# Mutating a nanobody against a DNA repair methyltransferase

The target is methylated-DNA--[protein]-cysteine S-methyltransferase: MAEQHPQFFSYVYRLVSQVPKGKVVTYGQVAALLGAPRAARAVGTALRYLPPPLSRSVPWQRVINSSGGISIRGDVFRVDEQRLVLENEGIEFSRSGKVDLKKYQWTGPKQKIKTPRWAEW

The starting nanobody, numbered sequentially along its chain: QLQLVESGGGLVQAGGSMRLSCAASGTIEDYTVGWHRQAPGKQRELVARIVDDDTYYDDSVKGRFTISRDNTKNTVYLQMNSLKVEDTAVYYCAAFNLVLPESDGDLYDYWGQGTQVTVSS

Predicted structure:
Amino acid sequence: MAEQHPQFFSYVYRLVSQVPKGKVVTYGQVAALLGAPRAARAVGTALRYLPPPLSRSVPWQRVINSSGGISIRGDVFRVDEQRLVLENEGIEFSRSGKVDLKKYQWTGPKQKIKTPRWAEW
Amino acid sequence: QLQLVESGGGLVQAGGSMRLSCAASGTIEDYTVGWHRQAPGKQRELVARIVDDDTYYDDSVKGRFTISRDNTKNTVYLQMNSLKVEDTAVYYCAAFNLVLPESDGDLYDYWGQGTQVTVSS
Repeated sequence: MAEQHPQFFSYVYRLVSQVPKGKVVTYGQVAALLGAPRAARAVGTALRYLPPPLSRSVPWQRVINSSGGISIRGDVFRVDEQRLVLENEGIEFSRSGKVDLKKYQWTGPKQKIKTPRWAEW
Repeated sequence: QLQLVESGGGLVQAGGSMRLSCAASGTIEDYTVGWHRQAPGKQRELVARIVDDDTYYDDSVKGRFTISRDNTKNTVYLQMNSLKVEDTAVYYCAAFNLVLPESDGDLYDYWGQGTQVTVSS
């Protein structure tokens, strides 16, 4: 499985670092872009364990669930904190606490993505 | 192997301007390139980052610093305006891409040796 590869978390951080201010991605989108479409939970785990020195440079707040909502995944993320940061970045939330993915979802990097062969999928 | 060489540092009076250059030994187009700085006794911090046409700036330099890239010259620039004494630091450029990294553990695969910027009052 992709989450067992020693470099998988590093690739999550590298890809998420490319999400622009004012845009969001989903956990499943990150996993798919890395060639591991079933590894959405592992993306969440990588962001939960984001080392503190990287937390200022990796925009973990820009990763949300496929419904446009914020997921609580461990101690690094809090719903109120993540929403406040995203609102300061210019992202609007609906009354139900959702982001309009049609408006704010990033389409992905222009760079060619090449990852290791993850475990068979 | 990508080699990065910074230049353009020196002594400047507060309120002044300076442009740093980061010359790469090869194609930089597919890389995320960041300018970092380290003041004496402080941790190295990300100042600005560019990937494709997307930019990031630390709040302390936003509106004053501009990062840009010239892919035909394989060079990334940091234009620094309205300089403050607090901007005094060694400035480093660093790069990574989404192709299989040659190093583990750090977000950036390649670092320059740095250029000193000193802002006098």

Nothing here is measured in an assay; all structures and effects on binding are model predictions.

## 1. L98→R

With L98→R, the binder is predicted to hold the target far less tightly. The CDR3 leucine nestles among the target's R14, L15, Q18 and I113, whereas the model cannot place the arginine mutant reliably. A long, positive side chain probably suits neither this partly greasy site nor the nearby R14. The start remains the running best.

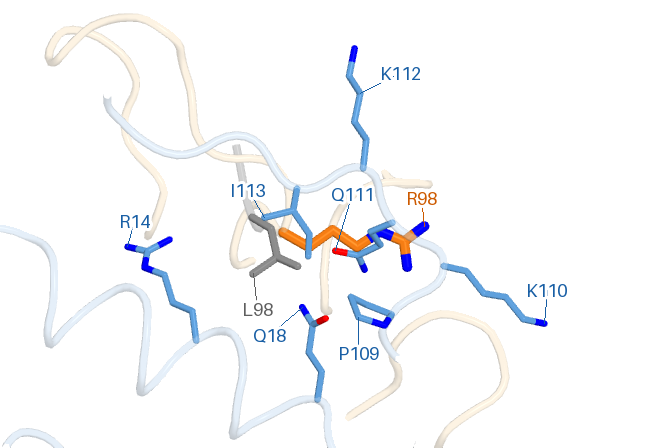
L98→R laid onto the earlier pose near target R14, Q18 and I113, with the old side chain gray, the new orange and target residues blue. Each close-up shows one of several predicted models, with close polar atoms joined by dashes; the text goes by what most predictions agree on, which may be fewer bonds.

## 2. E102→P + D106→N

From what the model says, E102→P + D106→N likely enhances binding greatly. In CDR3, E102 has no stable partner, but P102 rests against target Q7, S10, Y11 and R14, with a backbone hydrogen bond to Q7. Position 106 only grazes R14 either way. The contacts suggest that proline's rigid ring suits this helix face, though the pair cannot settle the credit. Both mutations carry forward.

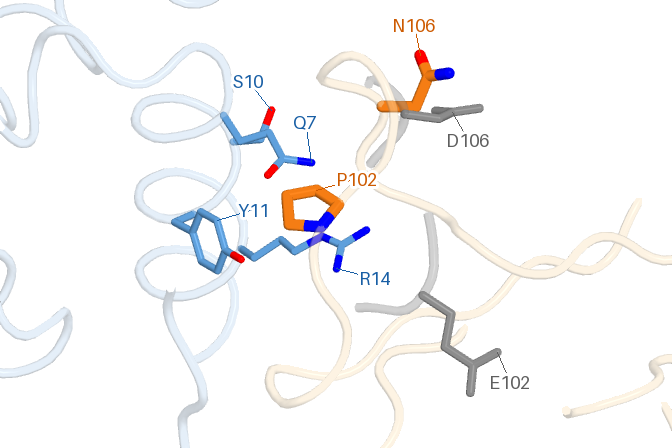
E102→P + D106→N with target Q7, S10, Y11 and R14, the old binder laid onto the new pose.

## 3. Y56→G

If Y56→G is made, the binder is expected to bind about equally well. The CDR2 tyrosine leans on target R56 and S57. Glycine gives that up while the binder's framework L46 picks up S57, so the ring seems dispensable. The running best is unchanged.

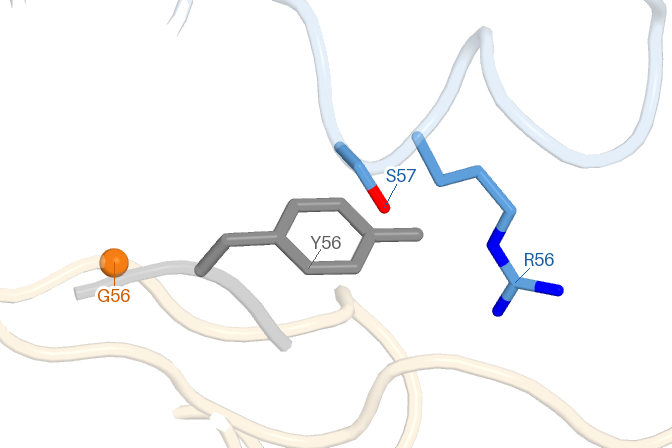
Y56→G beside target R56 and S57.

## 4. Y56→D + N106→D

With Y56→D + N106→D, the modelled binder appears to bind more tightly. D56 trades the tyrosine's packing for a salt bridge to target R62, which binder D54 relinquishes. Position 106 returns to aspartate and has no lasting contact. Since simply removing the ring changes little, an acid near this basic patch is a plausible explanation, although it is not tested alone. This becomes the running best.

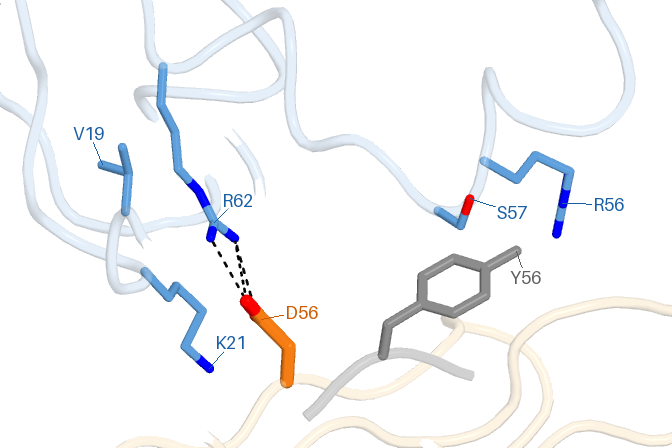
Y56→D among target K21, R56, S57 and R62.

## 5. D52→I + D58→N

The model suggests that D52→I + D58→N likely diminishes binding. In CDR2, D52 lies against target K110, while isoleucine only brushes Q111. Binder D58's salt bridge to target R56 becomes a neutral hydrogen bond. Removing acids that face positive residues probably costs attraction, and neither mutation is kept.

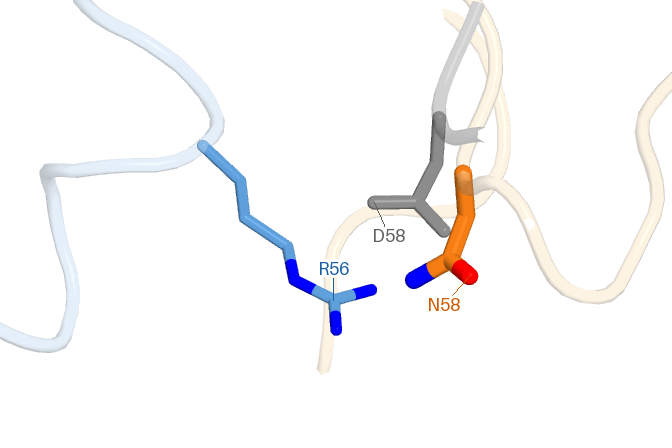
D58→N next to target R56.

## 6. V51→L + D52→Q

If V51→L + D52→Q is made, predicted binding is far worse. V51 skims target S17, Q18 and Q111; the larger leucine presses on Q18, and Q52 loses target K110. Binder R49 and L98 also lose hydrogen bonds to the target's backbone. Extra bulk may nudge the binder out of position, but either mutation could be responsible. Both are dropped.

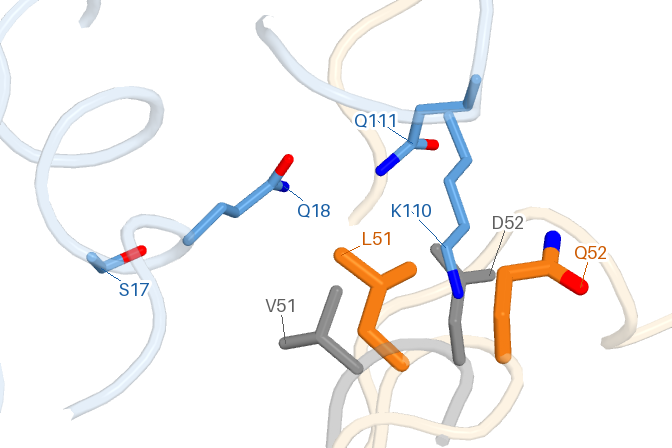
V51→L + D52→Q with target S17, Q18, K110 and Q111.

## 7. P102→T

With P102→T, the binder appears to bind less tightly in the model. Threonine barely reaches target R14, giving up proline's spread across Q7, S10 and Y11. Binder N97 and L100 lose their backbone hydrogen bonds to R14 too. This single change supports a role for proline, perhaps in shaping the loop as well as covering the helix. P102 stays.

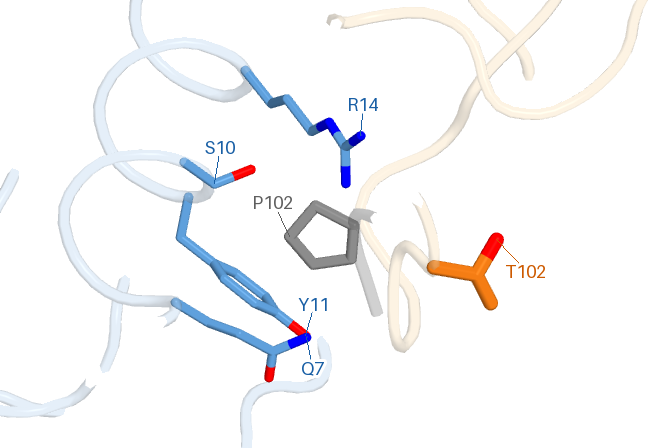
P102→T facing target Q7, S10, Y11 and R14.

## 8. R49→D + L98→N

According to the model, R49→D + L98→N likely weakens binding sharply. R49 in CDR2 hydrogen bonds to the backbone of target S17 and S57, while the short aspartate finds no partner. N98 keeps only Q18 from leucine's broad footprint on the target. Two anchors seem to go at once, so the damage cannot be apportioned. The running best stands.

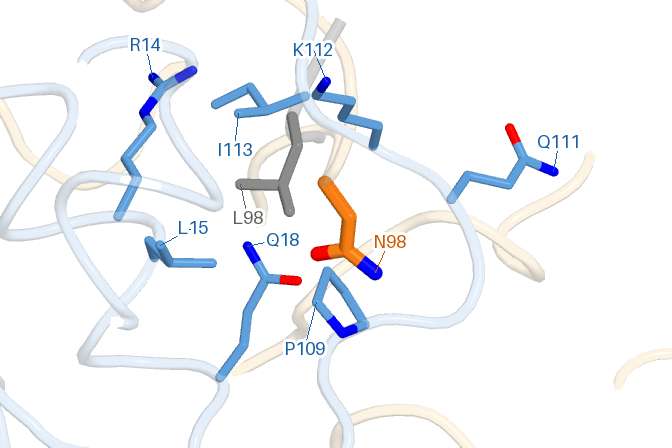
L98→N amid target R14, L15, Q18, P109 and I113.

## 9. P101→M

If P101→M is made, the binder is predicted to bind about as well as before. This CDR3 proline only grazes target Q7, Y11 and R14, and methionine is similarly loose against Y11 and R14. Unlike its neighbor at 102, the position looks peripheral. The running best keeps P101.

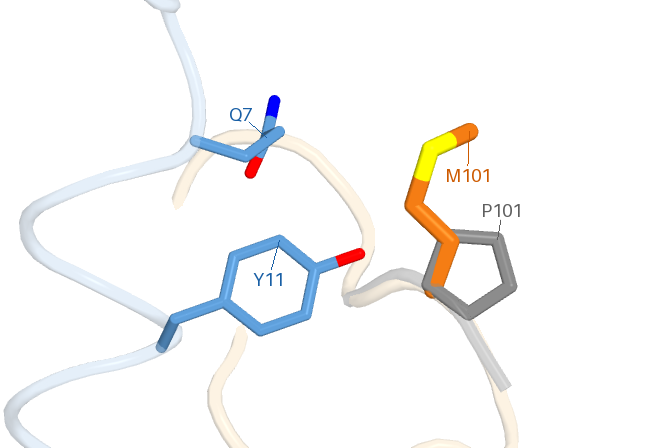
P101→M near target Q7 and Y11.

## 10. R49→H + L100→P

With R49→H + L100→P, computed binding is weaker. Histidine loses arginine's hydrogen bonds to target S17 and S57. In CDR3, P100 settles onto target Q7, S10, Y11 and R14, but lacks leucine's backbone bond to R14. Binder P102 loses its bond to Q7, and D56 swaps target R62 for K21. The added packing apparently fails to repay these losses, and the pair is set aside.

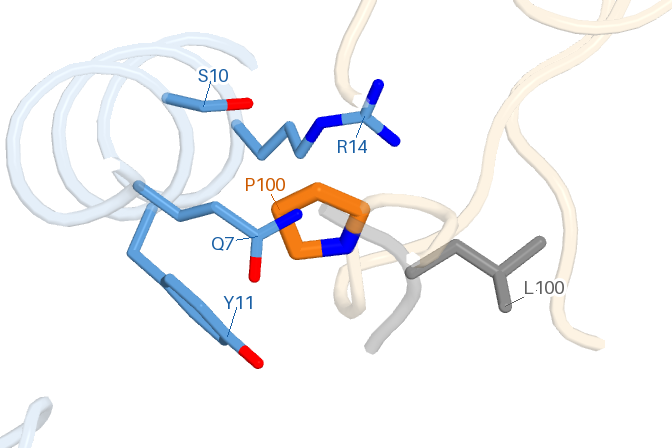
L100→P with target Q7, S10, Y11 and R14, the old binder laid onto the new pose.

## 11. D109→G

From what the model says, D109→G likely diminishes binding severely. The CDR3 aspartate forms a salt bridge with target R14, and without it no dependable bound arrangement emerges. The acid may hold R14 where the rest of the loop can gather around it, and glycine may also loosen the loop. D109 stays.

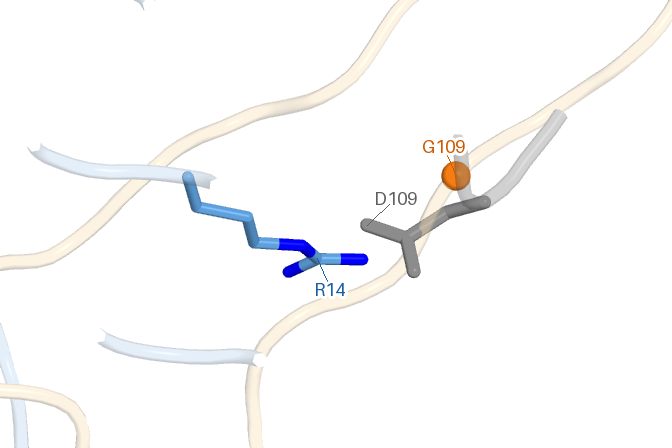
D109→G laid onto the earlier pose beside target R14.

## 12. V99→S

If V99→S is made, the binder is expected to bind better. The CDR3 valine lies against target K112 and K114, which serine touches only lightly. Binder N97 gains a hydrogen bond to target Q111, while backbone bonds to R14 and K114 disappear. A small polar residue may suit this lysine-rich loop, but the contacts do not clearly explain the gain. This is the new running best.

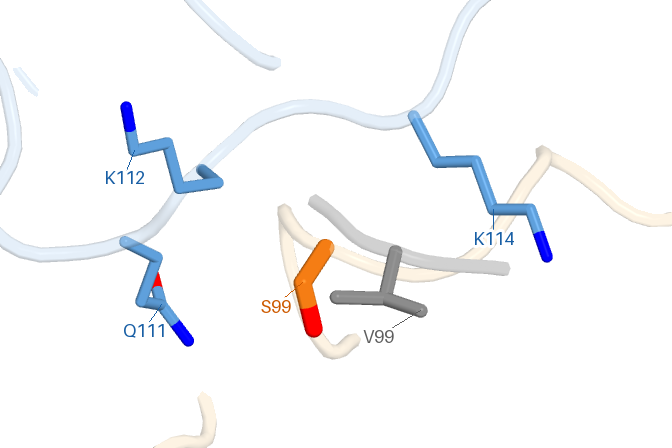
V99→S alongside target Q111, K112 and K114.

## 13. L107→V

With L107→V, the modelled binder appears to bind about as tightly. Both CDR3 side chains sit against target Y13, R14 and L54. A backbone hydrogen bond to R14 is lost here, while binder N97 regains one. A smaller hydrophobic residue seems sufficient, but the running best retains leucine.

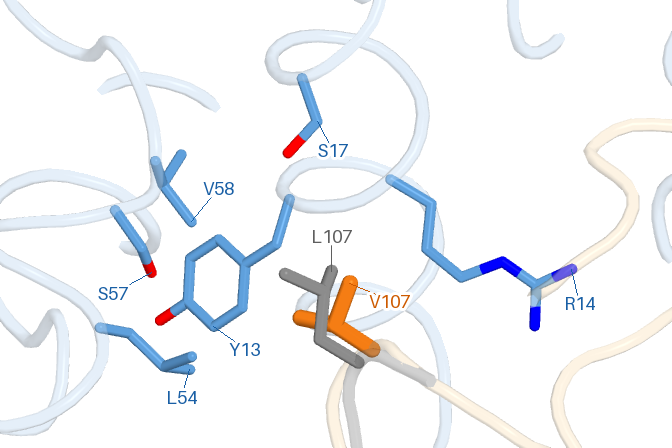
L107→V against target Y13, R14 and L54.

## 14. L98→G

The model indicates that L98→G likely reduces binding drastically. Glycine removes the side chain lodged among target R14, L15, Q18, P109 and I113, and the mutant has no convincing docked position. Since both arginine and glycine fare badly, the site probably needs nonpolar filling. L98 remains.

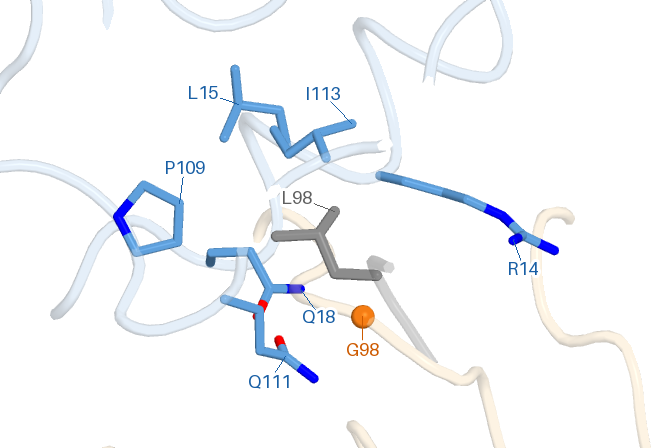
L98→G laid onto the earlier pose among target R14, L15, Q18, P109 and I113.

## 15. L98→V + L107→V

If L98→V + L107→V is made, predicted binding is about the same. V98 holds on to target R14 and Q18 but no longer packs against L15, P109 or I113. V107 preserves leucine's contacts, and binder N97 and S99 gain backbone hydrogen bonds that may compensate. Partial hydrophobic filling at 98 thus seems enough here. The running best does not change.

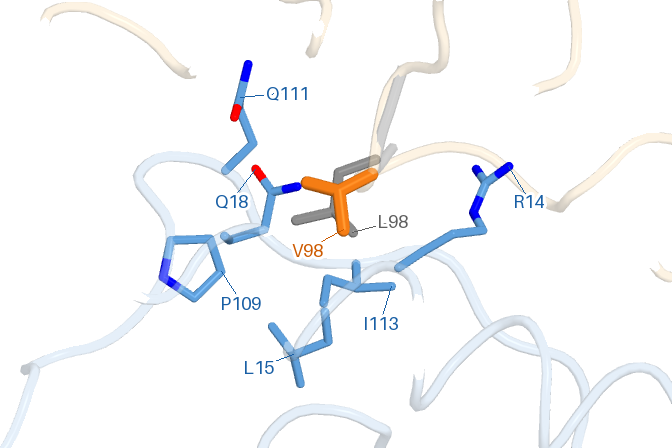
L98→V with target R14, L15, Q18, P109 and I113.

## 16. N97→S

With N97→S, the binder is predicted to bind roughly as tightly. This CDR3 position loses its hydrogen bond to target Q111 and merely brushes R14, while binder L98 recovers a backbone bond with target K114. The exchange may simply even out, and N97 is retained.

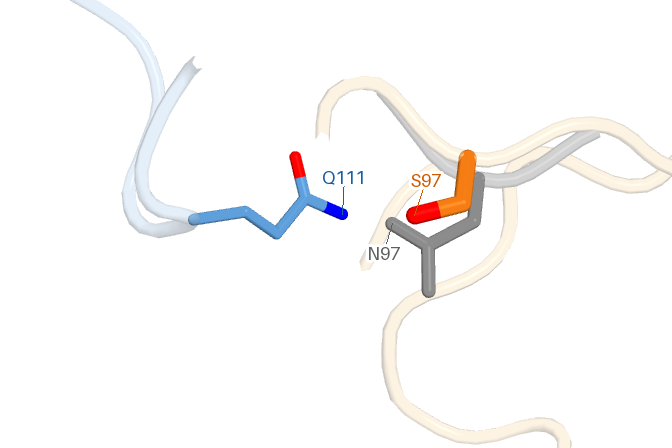
N97→S near target Q111.

## What this target wants

The best design overall carries Y56→D + V99→S + E102→P and is predicted to bind far better than the start, with a confidently modelled interface.

Its sequence is: QLQLVESGGGLVQAGGSMRLSCAASGTIEDYTVGWHRQAPGKQRELVARIVDDDTDYDDSVKGRFTISRDNTKNTVYLQMNSLKVEDTAVYYCAAFNLSLPPSDGDLYDYWGQGTQVTVSS

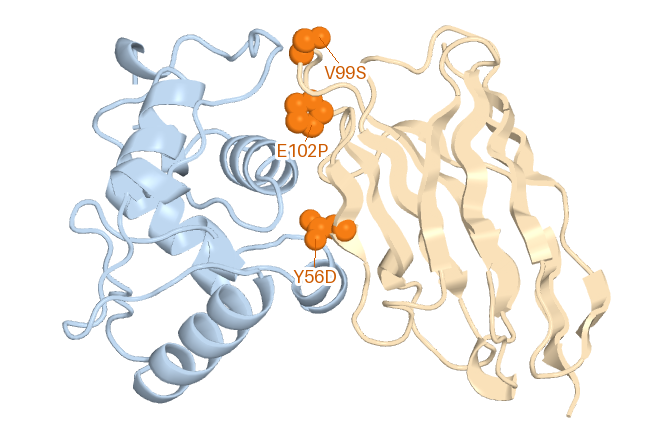
The final complex, with the target pale blue, the binder pale orange and side chains that differ from the start as orange spheres.

The predictions favor a CDR3 built around target R14: an acid at binder position 109 to pair with it, a hydrophobic side chain at 98 beside it, and proline at 102 against the same helix. Leucine or valine serves at 107, serine is preferred to valine at 99, and positions 97 and 101 tolerate the substitutions tried.

In CDR2, where the evidence comes mostly from paired mutations, they favor arginine at 49 to reach the target's backbone, a compact valine at 51, and acids at 52, 56 and 58 facing target K110, R62 and R56.

Above all, the predictions argue against arginine or glycine at binder position 98 and glycine at 109. They also disfavor threonine at 102 and combinations that replace R49, make 98 polar, enlarge 51 or strip acids from CDR2.